Designing a nanobody against a DUF4351 domain-containing protein

The starting design is a nanobody with no well-defined position on its target, the DUF4351 domain-containing protein of Castellaniella caeni. Every structure and outcome here is computed, and none comes from a measurement.

Target sequence: MMIAEKPGSWAQHWRQEGQIEGRVEGQADLLLRQIQRCFGPISEEIEQRVRTAKTEQLEIWSLNILDAVTLAGVFQDAMGQ

Starting nanobody: QVQLVESGGGLVQAGGSLRLSCAVSGRTFSSYTMGWFRQAPGKEREFVAGIGSRLGRTYVADSAKGRFTISRDNAKNSVYLQMDSLKPEDTALYYCAALGSQSLGELDTPADYDYWGQGTQVTVSS

Modelled complex:
Amino acid sequence: MMIAEKPGSWAQHWRQEGQIEGRVEGQADLLLRQIQRCFGPISEEIEQRVRTAKTEQLEIWSLNILDAVTLAGVFQDAMGQ
Amino acid sequence: QVQLVESGGGLVQAGGSLRLSCAVSGRTFSSYTMGWFRQAPGKEREFVAGIGSRLGRTYVADSAKGRFTISRDNAKNSVYLQMDSLKPEDTALYYCAALGSQSLGELDTPADYDYWGQGTQVTVSS
């Protein structure tokens, strides 16, 4: 379906998607810096895992890292160690 | 290769204290999460306490919470387990173990640890 859509509607869509993507990228960037601070250099696997995660997952992991003792503790679905 | 040597075990009366040490040789002690485990005869190896590599966060098993404290000294490449208010059920062979900071191994899972010491015996008499 394409798009004989109004210019304003199309522009609102792109702005909204850009804001969402920028927020998720910012969350991922911050988490990766925190992981590196806590656990050292980041492997390609960990970087890819964080950069492809959805915001809900990033929020869980960002809380986990505040108390995690190990890298595995960051990536648990509940508060991990 | 990393080598771990525990010391400080011994015989102590219930209510007493011991301090275990784990000297770590080899490359980059500061990149390892360190754990203390224990094993009594006929039982499985049990997690006691762990300490993270860079920020030094700690976690102590429920059976030892409030009585045992884990610490590390990066200048001396050493990890310590201060054991207070000892009970006869704390009697066991105590092991120091190392887990790489980039490992996805679990803190309380012995099979996930890369390096192990030979252990030091702690015996608590009633």

Each trial edits the parent sequence, the best design so far, and is compared with it. Edits carry forward only if the variant ranks higher. Residues belong to the nanobody, whose binding loops are CDR1, CDR2 and CDR3, unless marked as the target's.

Q: Trial 1 changes T to D at position 33 in CDR1 and A to G at position 111 in CDR3. What happens?

A: The variant ranks lower. Neither it nor the parent sequence has a reliable placement, so contacts cannot explain the difference.

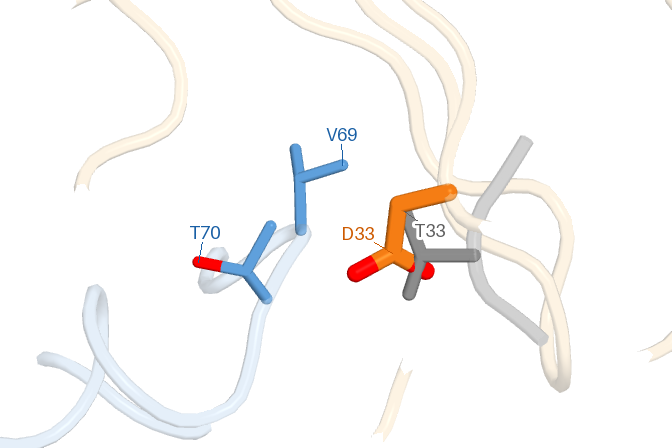
T to D at position 33 beside target V69 and T70, with the old side chain gray, the new one orange and the target's residues blue. Throughout, dashed lines are the polar contacts of just the one model drawn; some don't hold up in repeat predictions, and the text doesn't count them.

Q: Trial 2 changes G to Y at position 100 and Q to E at position 102, both in CDR3. How does it fare?

A: Predicted binding is stronger, and both edits carry forward. The nanobody now has a defined placement, with E102 against target loop residues G40 and P41. Y100 makes no consistent contact, but replacing a flexible glycine could shape CDR3, so either edit may be responsible.

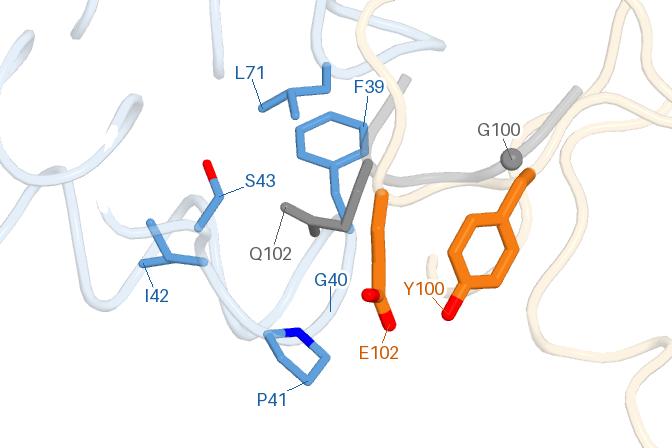
G to Y at position 100 and Q to E at position 102, with target F39 through S43 and L71.

Q: Trial 3 changes T to D at position 33 and S to T at position 53 in CDR2. What follows?

A: It ranks far lower. T33 had grazed target V69 and T70, and S53 target C38, but the variant cannot be placed reliably. A charge near nonpolar target V69 may be costly, though neither edit is tested alone.

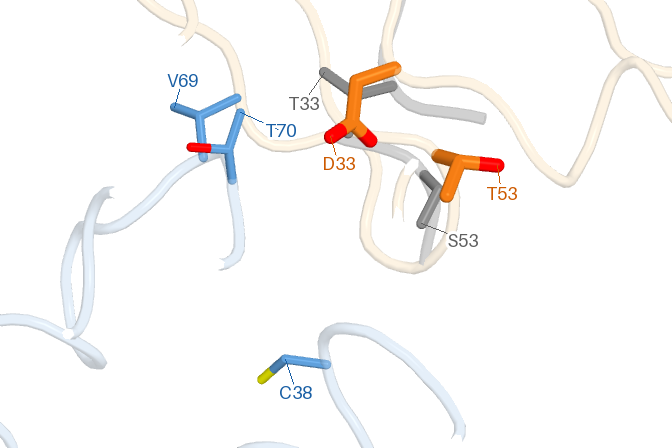
T to D at position 33 and S to T at position 53, with target C38, V69 and T70.

Q: Trial 4 changes S to I at position 103 and L to I at position 107, both in CDR3. What is the effect?

A: Predicted binding is much weaker. S103 had brushed target L71 while L107 rested on target V69 and T70, and now the placement is uncertain. Isoleucine branches close to the backbone, which may fit poorly at either position.

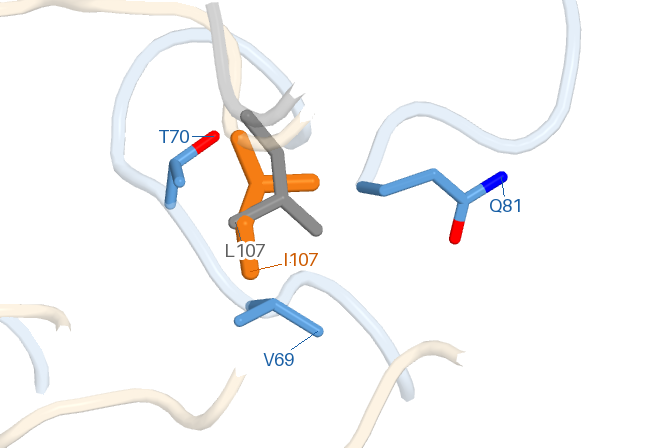
L to I at position 107, overlaid on the parent sequence's pose, with target V69, T70 and Q81.

Q: Trial 5 changes S to T at position 53 and R to N at position 54, both in CDR2. Where does it rank?

A: Higher, and it becomes the parent sequence. T53 turns a faint contact with target C38 into a hydrogen bond to its backbone. N54 keeps arginine's packing against target C38 and F39 and adds hydrogen bonds to the backbone of target I65 and A68. Short polar side chains seem to suit these backbone groups, although the edits cannot be credited separately. Nearby, L55 stops packing against target C38, and R57 trades its bond to target I65 and packing against target L66 for contact with target V69.

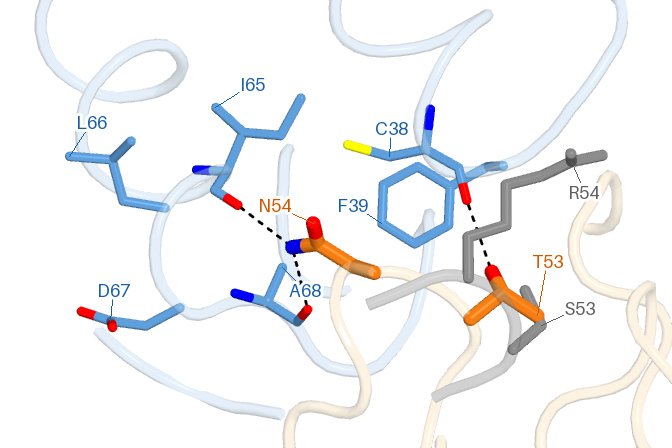
S to T at position 53 and R to N at position 54, with the old nanobody overlaid on the new pose beside target C38, F39 and I65 through A68.

Q: Trial 6 changes S to E at position 103 and L to V at position 107. What results?

A: The design ranks far lower and has no settled placement. Valine may be too short to cover target V69, T70 and Q81 as L107 does. Alternatively, glutamate's charge may be unwelcome where S103 skims the nonpolar target L71 and A72.

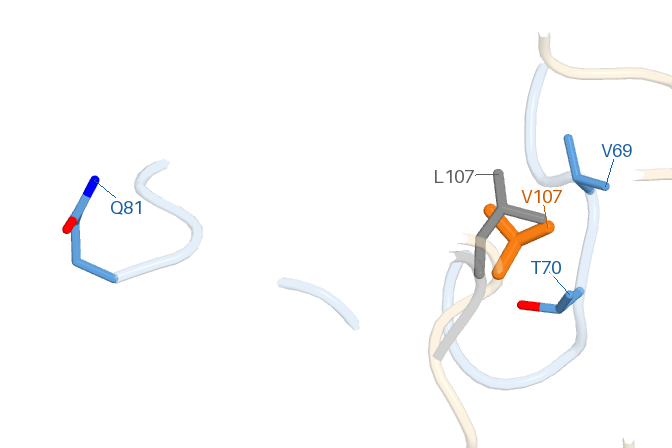
L to V at position 107, with target V69, T70 and Q81.

Q: Trial 7 changes T to I at position 53 and L to A at position 99 in CDR3. How does it compare?

A: Predicted binding is far weaker, with no dependable pose. Isoleucine lacks the hydroxyl that probably links T53 to the backbone of target C38. L99 only grazes target T70, but could be supporting its own loop.

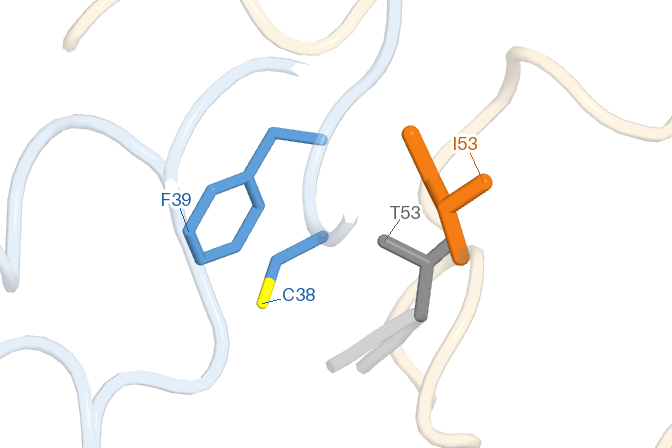
T to I at position 53, with target C38 and F39.

Q: Trial 8 changes G to V at position 52 and T to S at position 53, both in CDR2. What happens?

A: This variant ranks much lower and loses its defined placement. G52 lightly touches target V69, so valine may crowd that spot. Serine retains a hydroxyl that could bond to target C38, which casts more suspicion on valine without proving it responsible.

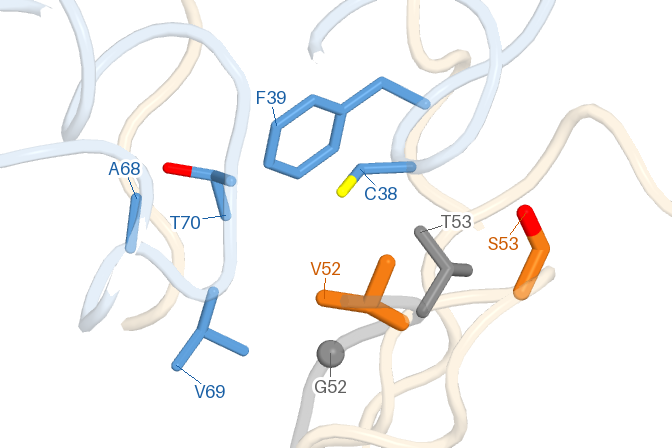
G to V at position 52 and T to S at position 53, with target C38, F39 and A68 through T70.

Q: Trial 9 changes T to Q at position 53 and E to Y at position 106 in CDR3. What is the outcome?

A: Much weaker predicted binding, and an uncertain placement. Glutamine can form hydrogen bonds but may be too long to reproduce threonine's bond to target C38. Tyrosine also adds bulk where E106 brushes target A72 and Q76.

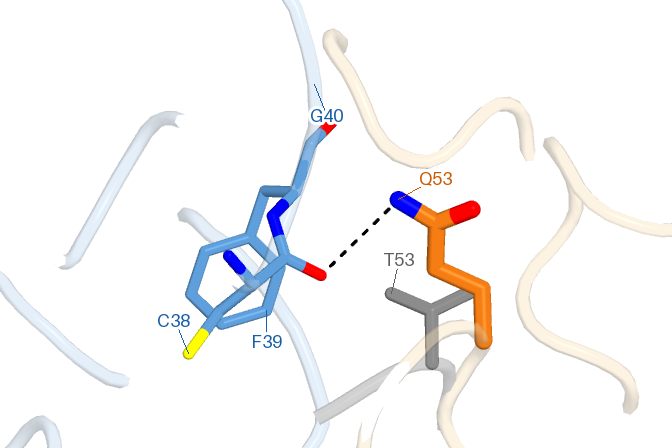
T to Q at position 53, with target C38, F39 and G40.

Q: Trial 10 changes G to N at position 52 and R to L at position 57, both in CDR2. How does it fare?

A: It ranks lower. L57 keeps contact with target D67 but loses arginine's packing against target V69 and its hydrogen bond to the backbone of target L66. T53 loses its bond to target C38, and N54 its packing against target C38 and F39.

In exchange, N52 packs against target V69, both N52 and T33 bond to that residue's backbone, and target C38 gains a backbone bond from N54 and packing from L55. The new contacts apparently do not repay those displaced.

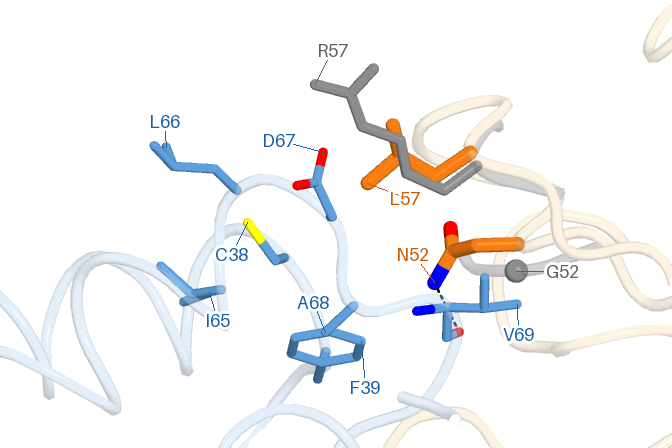
G to N at position 52 and R to L at position 57, with target C38, F39 and I65 through V69.

Q: Trial 11 changes L to Q at position 104 and L to R at position 107, both in CDR3. What follows?

A: Predicted binding weakens sharply, and no clear pose remains. L104 had rested on hydrophobic target I46, L71 and F75, and L107 on target V69, T70 and Q81. Burying polar or charged groups there probably strips them of water without enough compensation.

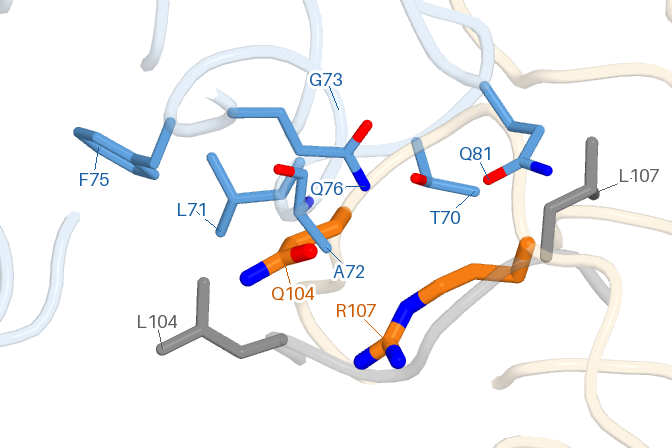
L to Q at position 104 and L to R at position 107, overlaid on the parent sequence's pose, with target T70, L71, F75 and Q81.

Q: Trial 12 changes T to V at position 33 and E to P at position 102. Where does it rank?

A: About level, so the parent sequence stays. Valine, shaped like threonine, preserves the contact with target T70, while P102 keeps target G40 but loses target P41. N54 gains a bond to the backbone of target R37, giving up its bond to target I65 and its packing against target C38 and F39. These changes may roughly cancel.

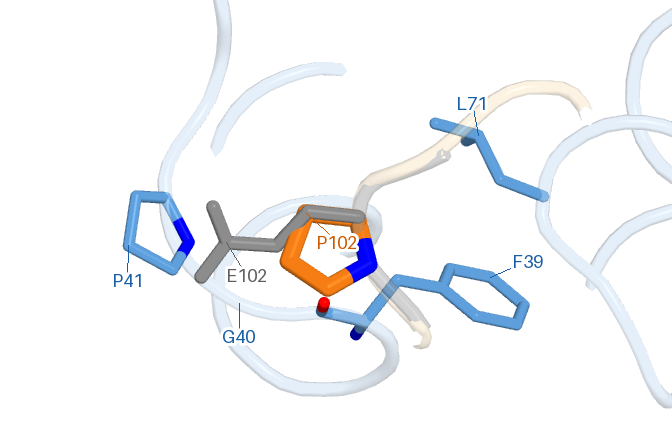
E to P at position 102, with target F39, G40, P41 and L71.

Q: Trial 13 changes N to A at position 54 and L to N at position 107. What is the effect?

A: The variant ranks far lower and cannot be positioned reliably. Alanine's side chain cannot bond to the backbone of target I65 and A68, and asparagine offers target V69 less nonpolar surface than leucine. Either loss could explain the result.

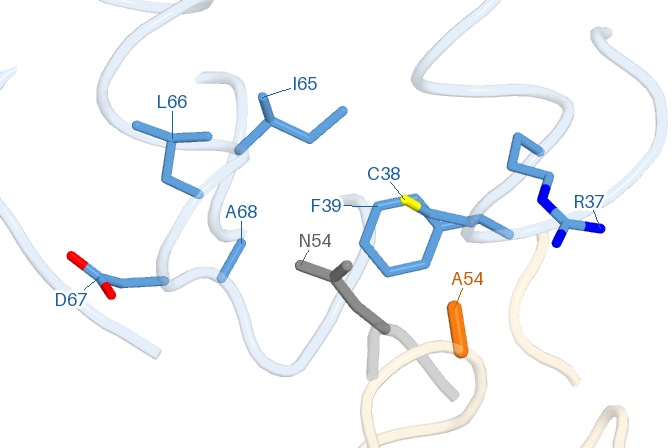
N to A at position 54, overlaid on the parent sequence's pose, with target R37 through F39 and I65 through A68.

Q: Trial 14 changes T to R at position 33 and N to R at position 54. What results?

A: Predicted binding is much weaker, with no settled pose. A long, charged arginine may not fit where T33 meets target T70. R54 is accommodated in an earlier parent sequence, but restoring it probably sacrifices asparagine's bonds to the target backbone.

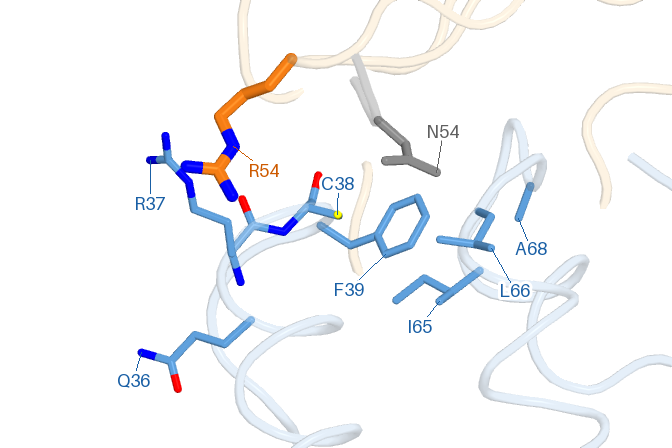
N to R at position 54, overlaid on the parent sequence's pose, with target Q36 through F39, I65, L66 and A68.

Q: Trial 15 changes T to D at position 28 and T to D at position 33, both in CDR1. How does it compare?

A: It ranks higher, and both edits are kept. Position 28 makes no consistent contact before or after, and D33 meets target T70 as threonine did, but the nanobody shifts. T53 now bonds to the backbone of target F39 instead of C38. N54 exchanges its bonds to the backbone of target I65 and A68 for that of target R37, and gains packing against target G40.

The shift may explain the gain. Since D33 also appears in the lower-ranking trials 1 and 3, any benefit from it seems to depend on the surrounding sequence.

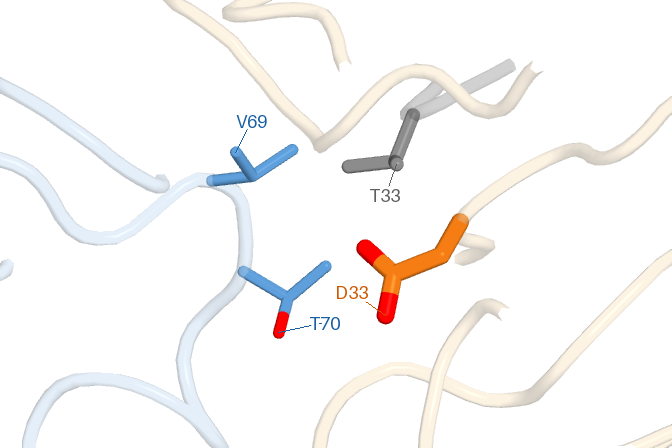
T to D at position 33, with target V69 and T70.

Q: Trial 16 changes T to W at position 53 and L to F at position 104. What happens?

A: Predicted binding is far weaker, and the placement becomes unclear. Bulky tryptophan probably disrupts the bond from position 53 to target F39. Phenylalanine is hydrophobic, but its rigid ring may not fit target L71, A72 and F75 as leucine does.

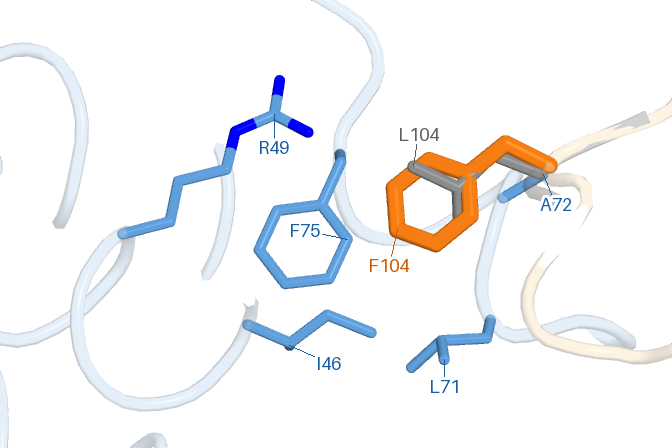
L to F at position 104, with target I46, R49, L71, A72 and F75.

Q: Trial 17 changes S to N at position 30 and D to V at position 33, both in CDR1. What is the outcome?

A: A much lower rank. Position 30 still has no consistent contact, and V33 still meets target T70. Elsewhere, E102 loses its hydrogen bonds to target S43 and N54 leaves target G40. Those losses may outweigh new backbone bonds from N54 to target Q36 and R57 to target L66, plus E102's packing against target P41.

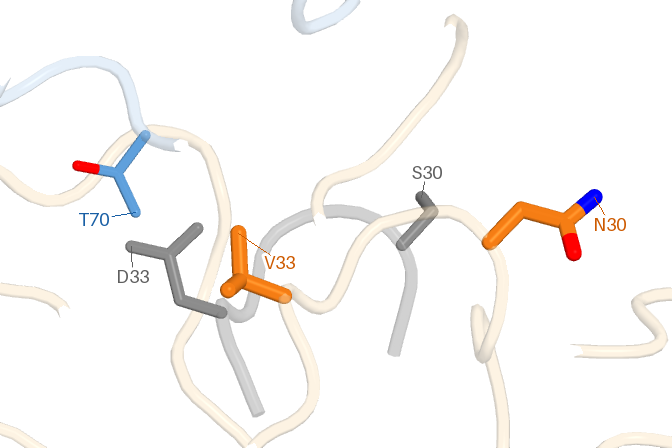
S to N at position 30 and D to V at position 33, with target T70.

Q: Trial 18 changes N to S at position 54 and L to M at position 104. How does it fare?

A: Predicted binding is weaker. M104 keeps leucine's contacts and adds target I46, while E102 gains target L71. The shorter S54 retains only target F39, losing the bond to target R37 and packing against target C38 and G40. That makes serine the likelier cause.

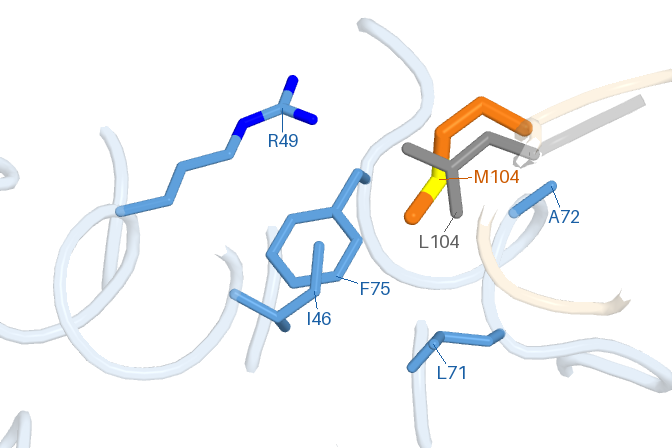
L to M at position 104, with target I46, R49, L71, A72 and F75.

Q: Trial 19 changes D to T at position 33 and T to R at position 109 in CDR3. Where does it rank?

A: Far lower. T33 keeps the contact with target T70, and position 109 has no lasting contact either way. N54 gains a bond to the backbone of target Q36 and L104 reaches target I46, but N54 leaves target G40, and L55 and E102 lose their bonds to the backbone of target C38 and S43, respectively. The resemblance to trial 17 suggests that D33 supports the pose indirectly, though both trials include another edit.

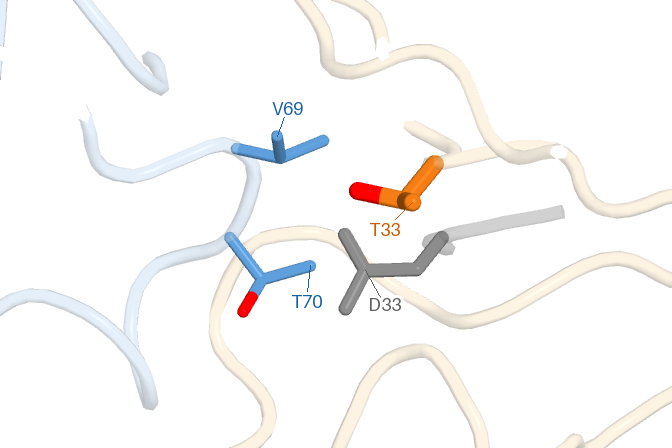
D to T at position 33, with target V69 and T70.

The best design comes from trial 15. It ranks far higher than the start, has a confidently predicted interface, and carries the new residues D28, D33, T53, N54, Y100 and E102.

Final nanobody: QVQLVESGGGLVQAGGSLRLSCAVSGRDFSSYDMGWFRQAPGKEREFVAGIGTNLGRTYVADSAKGRFTISRDNAKNSVYLQMDSLKPEDTALYYCAALYSESLGELDTPADYDYWGQGTQVTVSS

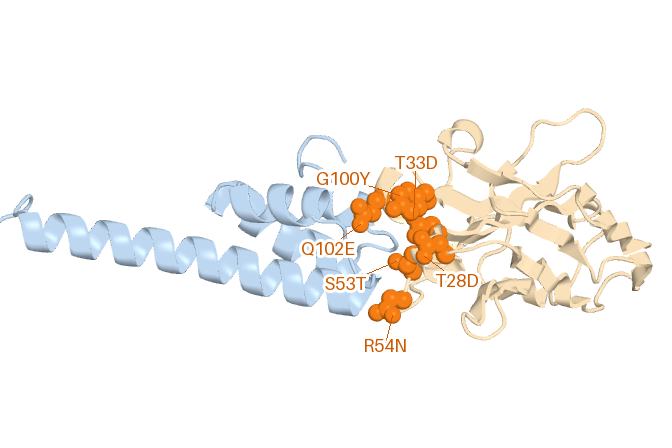
The final complex, with the target pale blue, the nanobody pale orange and side chains that differ from the start as orange spheres.

Against this target, the predictions favor a CDR2 that bonds to backbone where a helix runs into a loop, at target R37 through G40. Compact, polar T53 and N54 serve here, together with the backbone of L55. The long R57 reaches the backbone of target I65 and A68 and joins Y59 against target V69.

In CDR3, they favor glutamate at position 102 to bond with target S43, leucine at 104 against hydrophobic target L71, A72 and F75, and leucine at 107 against target V69 and T70. Aspartate at 33, beside target T70, is favored in the final sequence context.

The predictions disfavor bulk at positions 52 and 53, replacing N54 or R57, polar or aromatic residues at 104, and every replacement tried at 107. Because all edits come in pairs, these single-position preferences remain inferences.